The binder, a nanobody, covers a mostly helical surface on a periplasmic heavy metal sensor from Acidobacteriaceae. On one target helix, lysine and arginine side chains lie among alanines and a methionine. Nearby are leucines and tryptophans, and beyond the helix runs a tail rich in glycine and proline.

Target sequence: MGRWWDNPEVAKDLNLGNDQKQKMDDIFQQSRLKLIDLHASLQKEEAILDPLISADAPDEGKILAQIDKVAQARAELEKANARMLLSVRQVLTPDQWTKLKAARAERMAAGGPGHGGPEGPE

Starting binder sequence: QVQLQESGGGLVQAGGSLRLSCAASGFTISLYVMGWYRQAPGKEREFVAAIVDDDNTIYADSVKGRFTISRDNAKNTVYLQMNSLKPEDTAVYYCAALNILSFDGENYWGQGTQVTVSS

Folding the sequences together gives this model.
Amino acid sequence: MGRWWDNPEVAKDLNLGNDQKQKMDDIFQQSRLKLIDLHASLQKEEAILDPLISADAPDEGKILAQIDKVAQARAELEKANARMLLSVRQVLTPDQWTKLKAARAERMAAGGPGHGGPEGPE
Amino acid sequence: QVQLQESGGGLVQAGGSLRLSCAASGFTISLYVMGWYRQAPGKEREFVAAIVDDDNTIYADSVKGRFTISRDNAKNTVYLQMNSLKPEDTAVYYCAALNILSFDGENYWGQGTQVTVSS
Repeated sequence: MGRWWDNPEVAKDLNLGNDQKQKMDDIFQQSRLKLIDLHASLQKEEAILDPLISADAPDEGKILAQIDKVAQARAELEKANARMLLSVRQVLTPDQWTKLKAARAERMAAGGPGHGGPEGPE
Repeated sequence: QVQLQESGGGLVQAGGSLRLSCAASGFTISLYVMGWYRQAPGKEREFVAAIVDDDNTIYADSVKGRFTISRDNAKNTVYLQMNSLKPEDTAVYYCAALNILSFDGENYWGQGTQVTVSS
């Protein structure tokens, strides 16, 4: 869960108020549930497309229609992500938002990612 | 379906230049901090550069003045222009993406591209 406003050092650095933290908790909970549903919808549409493409005698009409459904599901997911970002930004003052961006860039500069990356050279 | 794909690595003589590219798919780079790390054999992966927007870039001291990070949101691609290359810049270079809003979210990594600087 990306509830960075619960981190005391981050909250202090941005000078977050308790009211702001509560608003962000509410936004996050609403957005999380919606994003789970939208991600699942995208996965379902992609799973439907796979056998249409792999068929011995592919049906162009069905394939193109399913591609449209995948594209629409992806667009809805991306819009929901963007809406969550915009809602959190509106809770923050412009100064706080600028500080958050800088803090995230500094996190990367501190050697941040930690896991999920490929193994380096030995 | 998230992917970061680096390209532009290779062998170059000291003093030369290379431009690395990192093409992203499955997400919009404008919602992430994009950056480059590098790892030489037997060494820990180290930070090279990061960009959040045109006004917000960070460089490791060892590359300041020589490397420039940039992005093209329309192409969903991040670049690293590397000038005045030195043998100590030899490493595998990795593109990475860090979600601005999620501290616990999954970070994305590319597979890496080799840069070799001969003396």

All structures and binding outcomes here are predicted, not measured. Residues are numbered sequentially along each chain, not by an antibody scheme, and every substitution is made in the binder.

## Trial 1: CDR2 and CDR3

Is binding to the target preserved with p.Asp54Glu and p.Gly105Leu?

Result: Yes, predicted binding is essentially preserved. Binder position 54 has no steady contact with either side chain. Leu105 reaches target Phe28 and Met84, where glycine made no lasting contact, but this added hydrophobic packing brings no clear benefit. The starting design is kept.

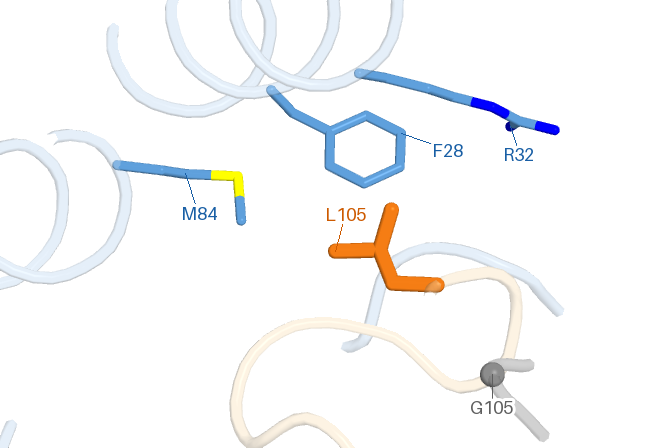
The p.Gly105Leu site, with the old residue in gray, the new one in orange, and target Phe28, Arg32 and Met84 in blue. Throughout, dashed lines are the polar contacts of just the one model drawn; the text counts only contacts that most of the models share.

## Trial 2: CDR1 and CDR3

If p.Val33Ile, p.Leu98Trp, p.Asp104Ser and p.Asn107Asp went into the binder, would the complex be more or less stable?

Result: Less stable, by prediction, and the binder cannot be placed reliably. In the starting design, binder Val33 and Leu98 both rest against target Arg104 and Met108. Enlarging both may crowd that helix, though no single substitution can be blamed. None is kept.

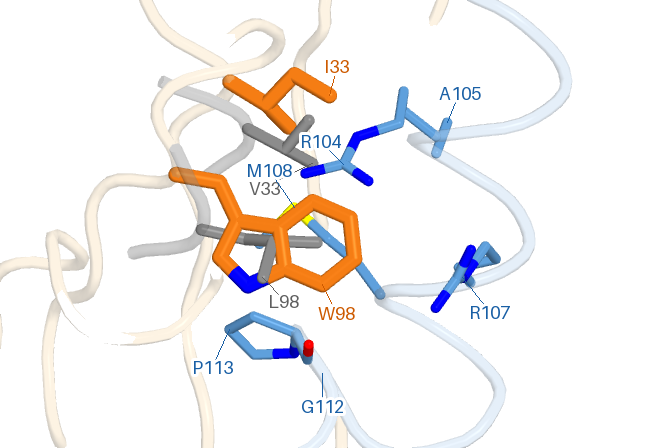
Substitutions p.Leu98Trp and p.Val33Ile, with target Arg104, Ala105, Arg107 and Met108.

## Trial 3: Two phenylalanines

Do p.Leu31Phe and p.Asn107Phe damage binding to the target?

Result: They don't; predicted binding improves. In CDR1, Phe31 keeps the leucine's contact with target Leu85 and adds Ala82. In CDR3, Phe107 gives up the asparagine's hydrogen bond to the backbone of target Pro113 and lies against target Arg107, Met108 and Gly111. Both rings plausibly bury more nonpolar helix surface, although their contributions cannot be separated. Both are carried forward.

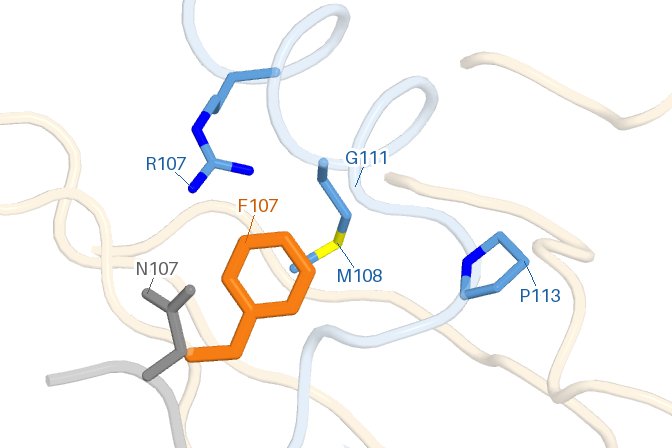
Substitution p.Asn107Phe, with target Arg107, Met108, Gly111 and Pro113.

## Trial 4: CDR2 and CDR3

Following p.Asn56Glu, p.Ile58Leu, p.Ile100Leu and p.Leu101Phe, how does the binder compare with the best design so far?

Result: It is predicted to bind comparably. Binder Glu56 settles against target Lys101 and Ala102, while binder Leu58 loses target Ala109. The leucine at binder position 100 keeps the backbone hydrogen bond to target Arg104 but loses target Trp97 and Leu100. Binder Phe101 covers target Leu85 and Val88, as leucine did. Gains and losses may cancel, and the set is not kept.

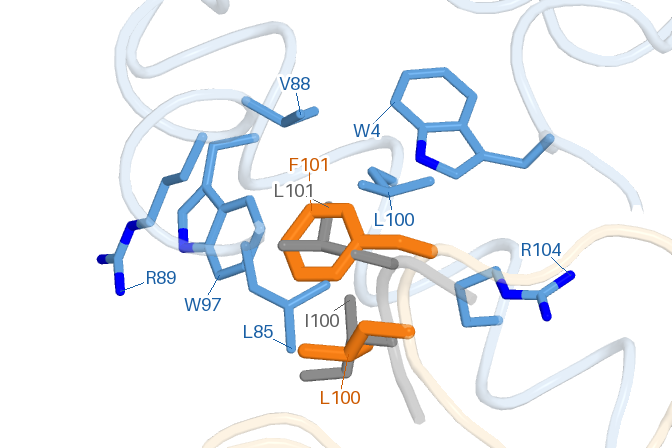
Substitutions p.Leu101Phe and p.Ile100Leu, with target Trp4, Leu85, Val88, Trp97 and Arg104.

## Trial 5: Tyrosine and proline

Does the variant with p.Ile100Tyr and p.Asp104Pro bind less well than the best design so far?

Result: Yes, less well in the prediction. Binder Tyr100 retains target Trp97 and Arg104 and trades target Leu100 for Leu85 and Lys101. Binder Pro104 meets target Arg107, whereas the aspartate only grazed Gly2. Elsewhere, binder Val33 and Ile58 lose target Ala105 and Ala109, respectively. The bulky tyrosine may nudge the binder off those alanines, but its effect is not isolated. Neither substitution is kept.

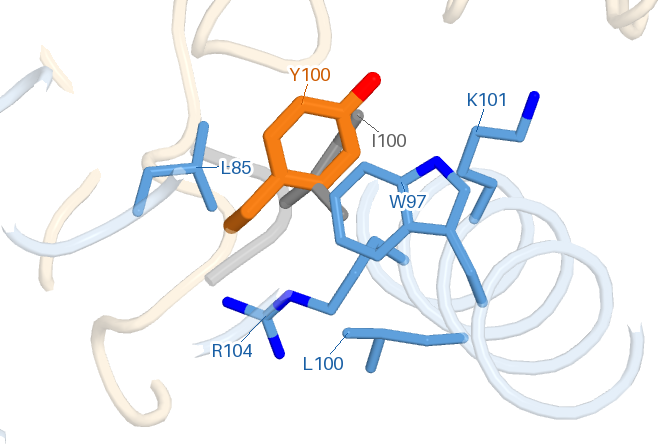
Substitution p.Ile100Tyr, with target Leu85, Trp97, Leu100, Lys101 and Arg104.

## Trial 6: CDR2 and CDR3

Is binding preserved in the variant carrying p.Val52Pro, p.Phe103Asp, p.Asp104Pro and p.Gly105Asn?

Result: Preserved and improved, as modelled. Binder Pro52 touches target Lys101 and Ala105, as valine did, and binder Asp103 largely gives up the phenylalanine's contacts with target Gly2 and Arg3. Binder Pro104 now rests on target Arg104 and makes a backbone hydrogen bond to target Arg107, which also bonds to binder Asn105 in place of the glycine backbone.

Adding proline and removing glycine may steady the loop against these arginines. Since Pro104 also appears in trial 5, any benefit from it seems to depend on the accompanying changes. All four are carried forward.

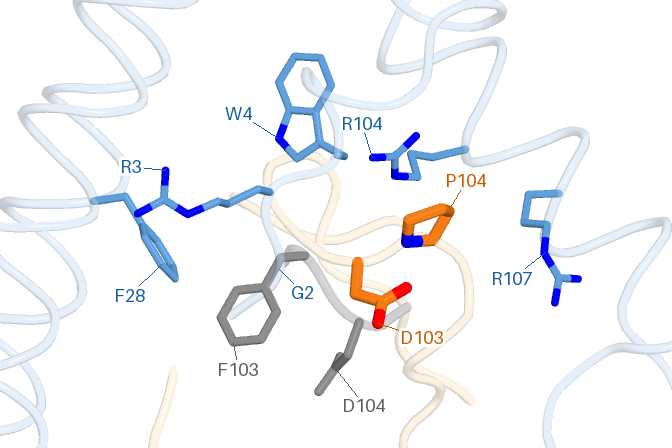
Substitutions p.Phe103Asp and p.Asp104Pro, with target Gly2, Arg3, Arg104 and Arg107.

## Trial 7: Charges in CDR2

How do p.Asp53Trp and p.Ile58Lys change binding to the target?

Result: They sharply erode predicted binding. Binder Asp53 formed a salt bridge with target Lys101, which the tryptophan hardly reaches, and binder Pro52 loses that lysine too. Binder Lys58 keeps target Ala105 and gains a salt bridge with Glu106. The likeliest reading is that this new charge pair cannot replace the hold on target Lys101. Both substitutions are dropped.

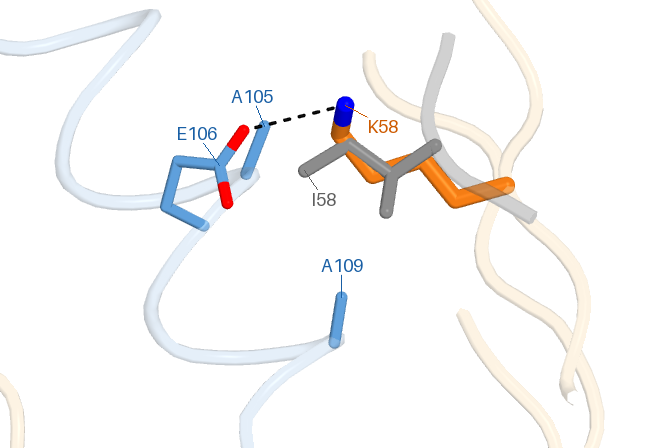
Substitution p.Ile58Lys, with target Ala105, Glu106 and Ala109.

## Trial 8: Two threonines

With p.Pro104Thr and p.Asn105Thr in the binder, would the complex be more or less stable?

Result: Less stable, according to the prediction. Binder Thr104 only brushes target Arg104 and lacks the proline's backbone hydrogen bond to target Arg107. Binder Thr105 still bonds to that arginine, through its backbone. The loss fits the idea that proline helps seat this stretch of CDR3, and the binder keeps Pro104 and Asn105.

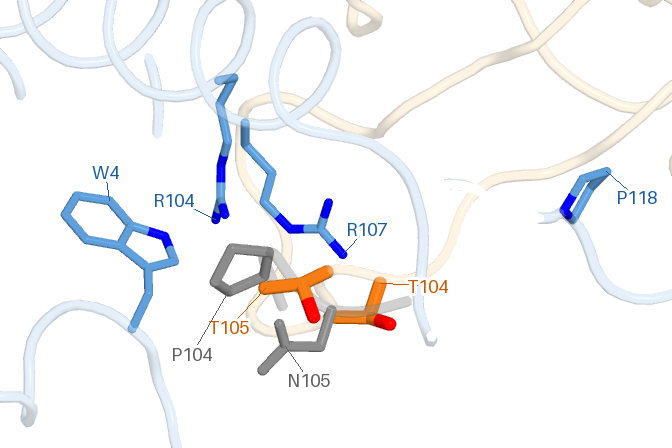
Substitutions p.Asn105Thr and p.Pro104Thr, with target Trp4, Arg104, Arg107 and Pro118.

## Trial 9: Smaller residues in CDR3

Do p.Ser102Gly and p.Phe107Leu damage binding?

Result: They don't; computed binding holds steady. Binder position 102 bonds to target Arg104 through its backbone, which glycine can also do. Binder Leu107 leaves target Arg107 and Met108 for His115 in the tail, and binder Tyr37 loses its packing on target Met108 and Gly111. The contacts do not explain why these losses cost so little. The pair is not adopted.

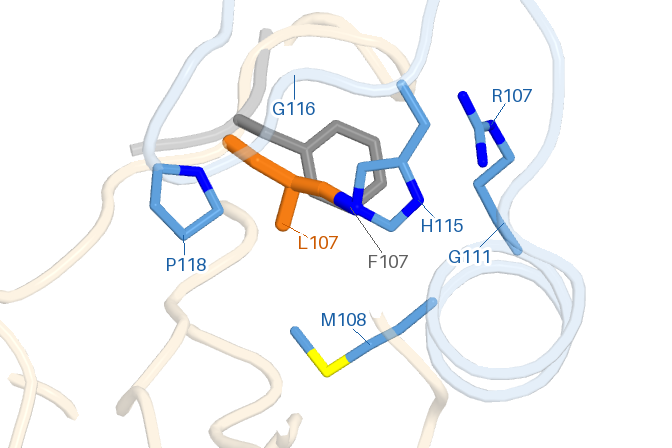
Substitution p.Phe107Leu, with target Arg107, Met108, Gly111 and His115.

## Trial 10: Polar residues in CDR3

After p.Ile100Gln, p.Ser102Thr, p.Asp103Ser and p.Pro104Glu, how does the binder compare with the best design so far?

Result: It is predicted to bind far worse, and no trustworthy arrangement of the complex emerges. Binder Ile100 had nestled among target Trp97, Leu100, Lys101 and Arg104, with binder Pro104 also against that arginine. Flexible polar replacements probably suit this packing poorly, but there are no new contacts to check that against. All four are discarded.

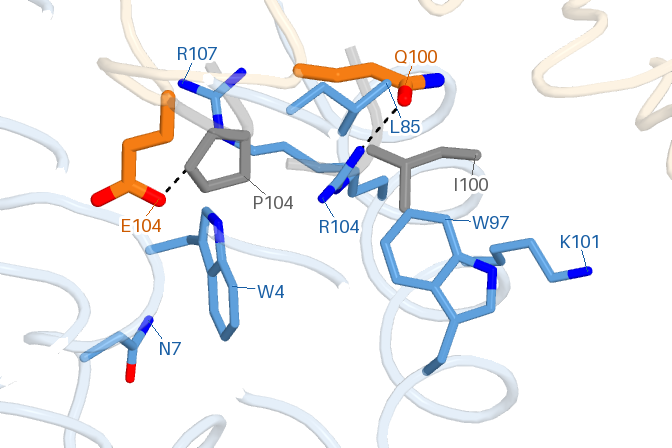
Substitutions p.Ile100Gln and p.Pro104Glu, with target Trp97, Lys101, Arg104 and Arg107.

## Trial 11: Leucine and glycine

Does the variant with p.Asn99Leu and p.Ser102Gly bind less well than the best design so far?

Result: No, it is expected to bind better. Binder Asn99 offered a backbone hydrogen bond to target Arg104, whereas the leucine lies against target Met1 and Leu85. Binder Gly102 preserves the serine's backbone bond to target Arg104. The new hydrophobic contact is the likelier source of the gain, though glycine may help the loop adjust. Both are carried forward.

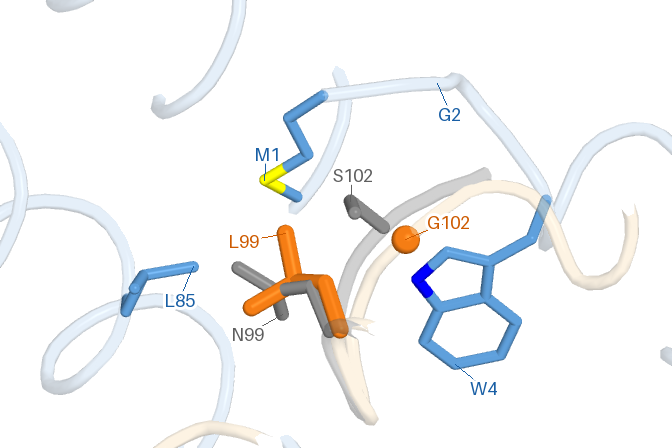
Substitutions p.Ser102Gly and p.Asn99Leu, with target Met1, Gly2, Trp4 and Leu85.

## Trial 12: CDR2 and CDR3

What do p.Asp54Glu, p.Thr57Ala, p.Leu98Arg and p.Leu99Asn do to binding?

Result: They greatly weaken modelled binding. Binder Leu98 lay against target Arg104 and Arg107. Arginine still packs there, but puts a positive charge beside two others, which probably repel it. Returning binder position 99 to asparagine also removes the contacts with target Met1 and Leu85. Binder positions 54 and 57 make no steady contact before or after. Nothing is kept.

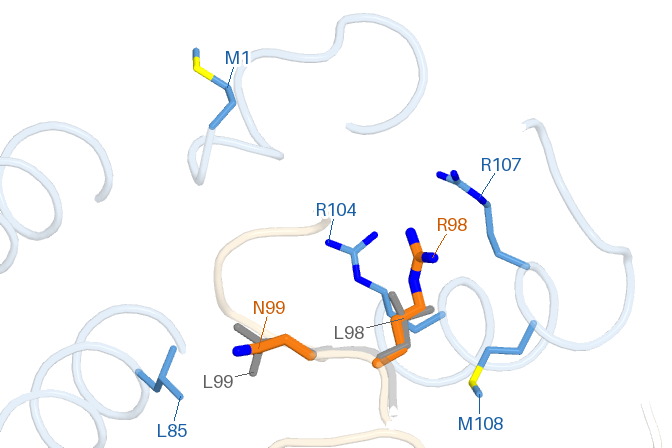
Substitutions p.Leu98Arg and p.Leu99Asn, with target Met1, Leu85, Arg104 and Arg107.

## Trial 13: CDR1 and CDR2

Is binding preserved with p.Ser30Gly and p.Asp55Thr?

Result: Yes, essentially preserved in the prediction. Neither binder position engages the target consistently with its old or new residue, which probably explains the tolerance. The best design so far is unchanged.

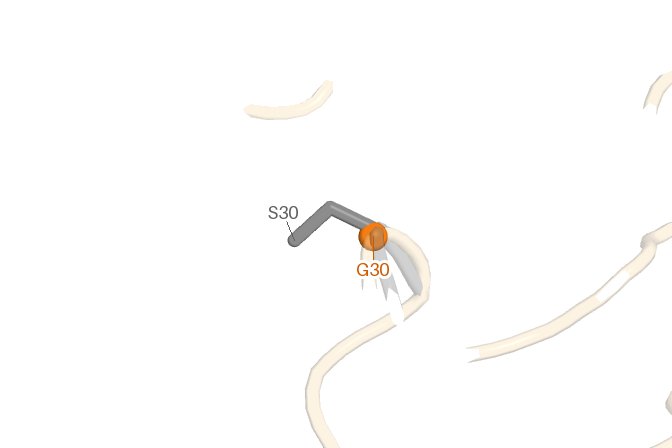
The p.Ser30Gly site, with no target residue near enough to be drawn.

## Trial 14: Tryptophan and aspartate

If the binder took on p.Val33Trp and p.Ile100Asp, would the complex be more or less stable?

Result: Far less stable, as computed, and the binder shifts on the target. Binder Trp33 adds target Lys101 to the valine's contacts. Binder Asp100 abandons target Trp97, Leu100 and Lys101 and bonds to the backbone of target Arg3 and Trp4. The salt bridge from binder Asp53 to target Lys101 breaks. Bulk against the helix, charge in a nonpolar patch, or both could be responsible. Neither substitution is kept.

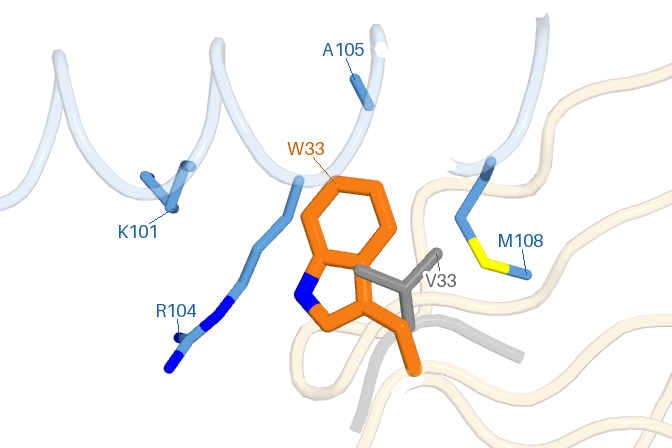
Substitution p.Val33Trp, with target Lys101, Arg104, Ala105 and Met108.

## Trial 15: A CDR2 pair

Do p.Asp54Glu and p.Thr57Ala on their own damage binding?

Result: They don't; predicted binding is about the same. Both binder positions again lack lasting contact with the target. This points to p.Leu98Arg, p.Leu99Asn or both as the cause of the large loss in trial 12. The pair is not adopted.

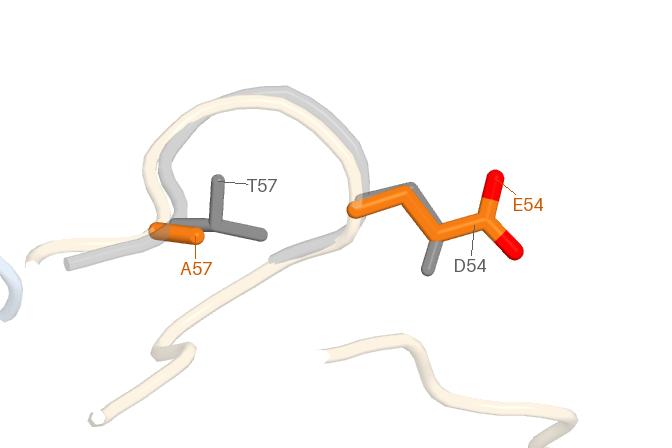
The p.Asp54Glu and p.Thr57Ala sites, with no target residue close enough to show.

## Trial 16: CDR2 and CDR3

Following p.Asp54Glu, p.Pro104Ser, p.Asn105Glu and p.Phe107Leu, how does the binder compare with the best design so far?

Result: It is predicted to bind worse. Binder Glu105 turns a hydrogen bond with target Arg107 into a salt bridge, but binder Ser104 loses the proline's hold on both target arginines. Binder Leu107 exchanges packing on target Arg107 and Met108 for a backbone bond with His115, and binder Glu54 stays unengaged. Because leucine is tolerated in trial 9, losing the proline is the stronger suspect, as in trial 8. The set is dropped.

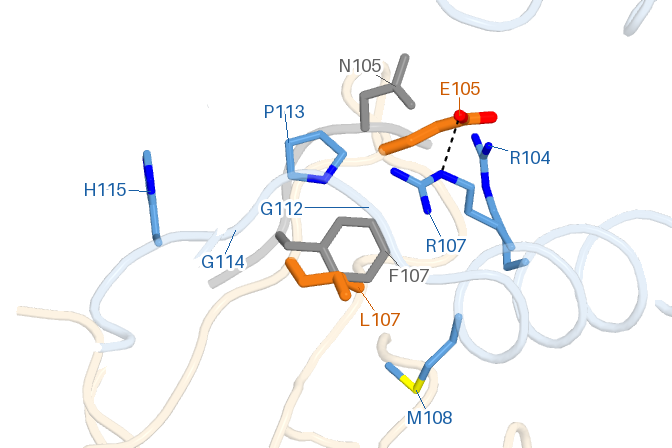
Substitutions p.Phe107Leu and p.Asn105Glu, with target Arg104, Arg107, Met108 and His115.

## What the target favors

The best design overall comes from trial 11 and is predicted to bind far better than the start, with a confidently modelled interface. It carries p.Leu31Phe, p.Val52Pro, p.Asn99Leu, p.Ser102Gly, p.Phe103Asp, p.Asp104Pro, p.Gly105Asn and p.Asn107Phe.

Final binder sequence: QVQLQESGGGLVQAGGSLRLSCAASGFTISFYVMGWYRQAPGKEREFVAAIPDDDNTIYADSVKGRFTISRDNAKNTVYLQMNSLKPEDTAVYYCAALLILGDPNEFYWGQGTQVTVSS

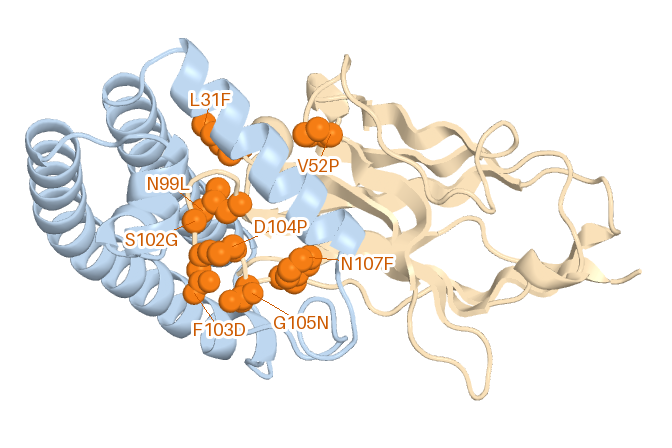
The whole final complex, with the target in pale blue, the binder in pale orange and the side chains that differ from the start as orange spheres.

The predictions favor hydrophobic cover around target Leu85, supplied by binder Phe31, Leu99 and Leu101. They also favor an aliphatic residue at binder position 100, where isoleucine reaches target Trp97. Around target Ala105 and Met108, the favored design combines compact binder residues (Val33, Ala50, Pro52) with aromatic ones (Tyr37, Phe47, Phe107).

The target's positive side chains are best met in two ways. Binder Asp53 supplies an opposite charge for target Lys101. Target Arg104 and Arg107 take nonpolar packing from binder Leu98 and Pro104, with hydrogen bonds from binder Asn105 and the CDR3 backbone.

Since substitutions come in groups, the cautions are inferences. In the binder, the predictions argue against bulk at position 33, bulk or positive charge at 98, polar or charged residues at 100, and removing Asp53 or Pro104, even when a new salt bridge forms nearby.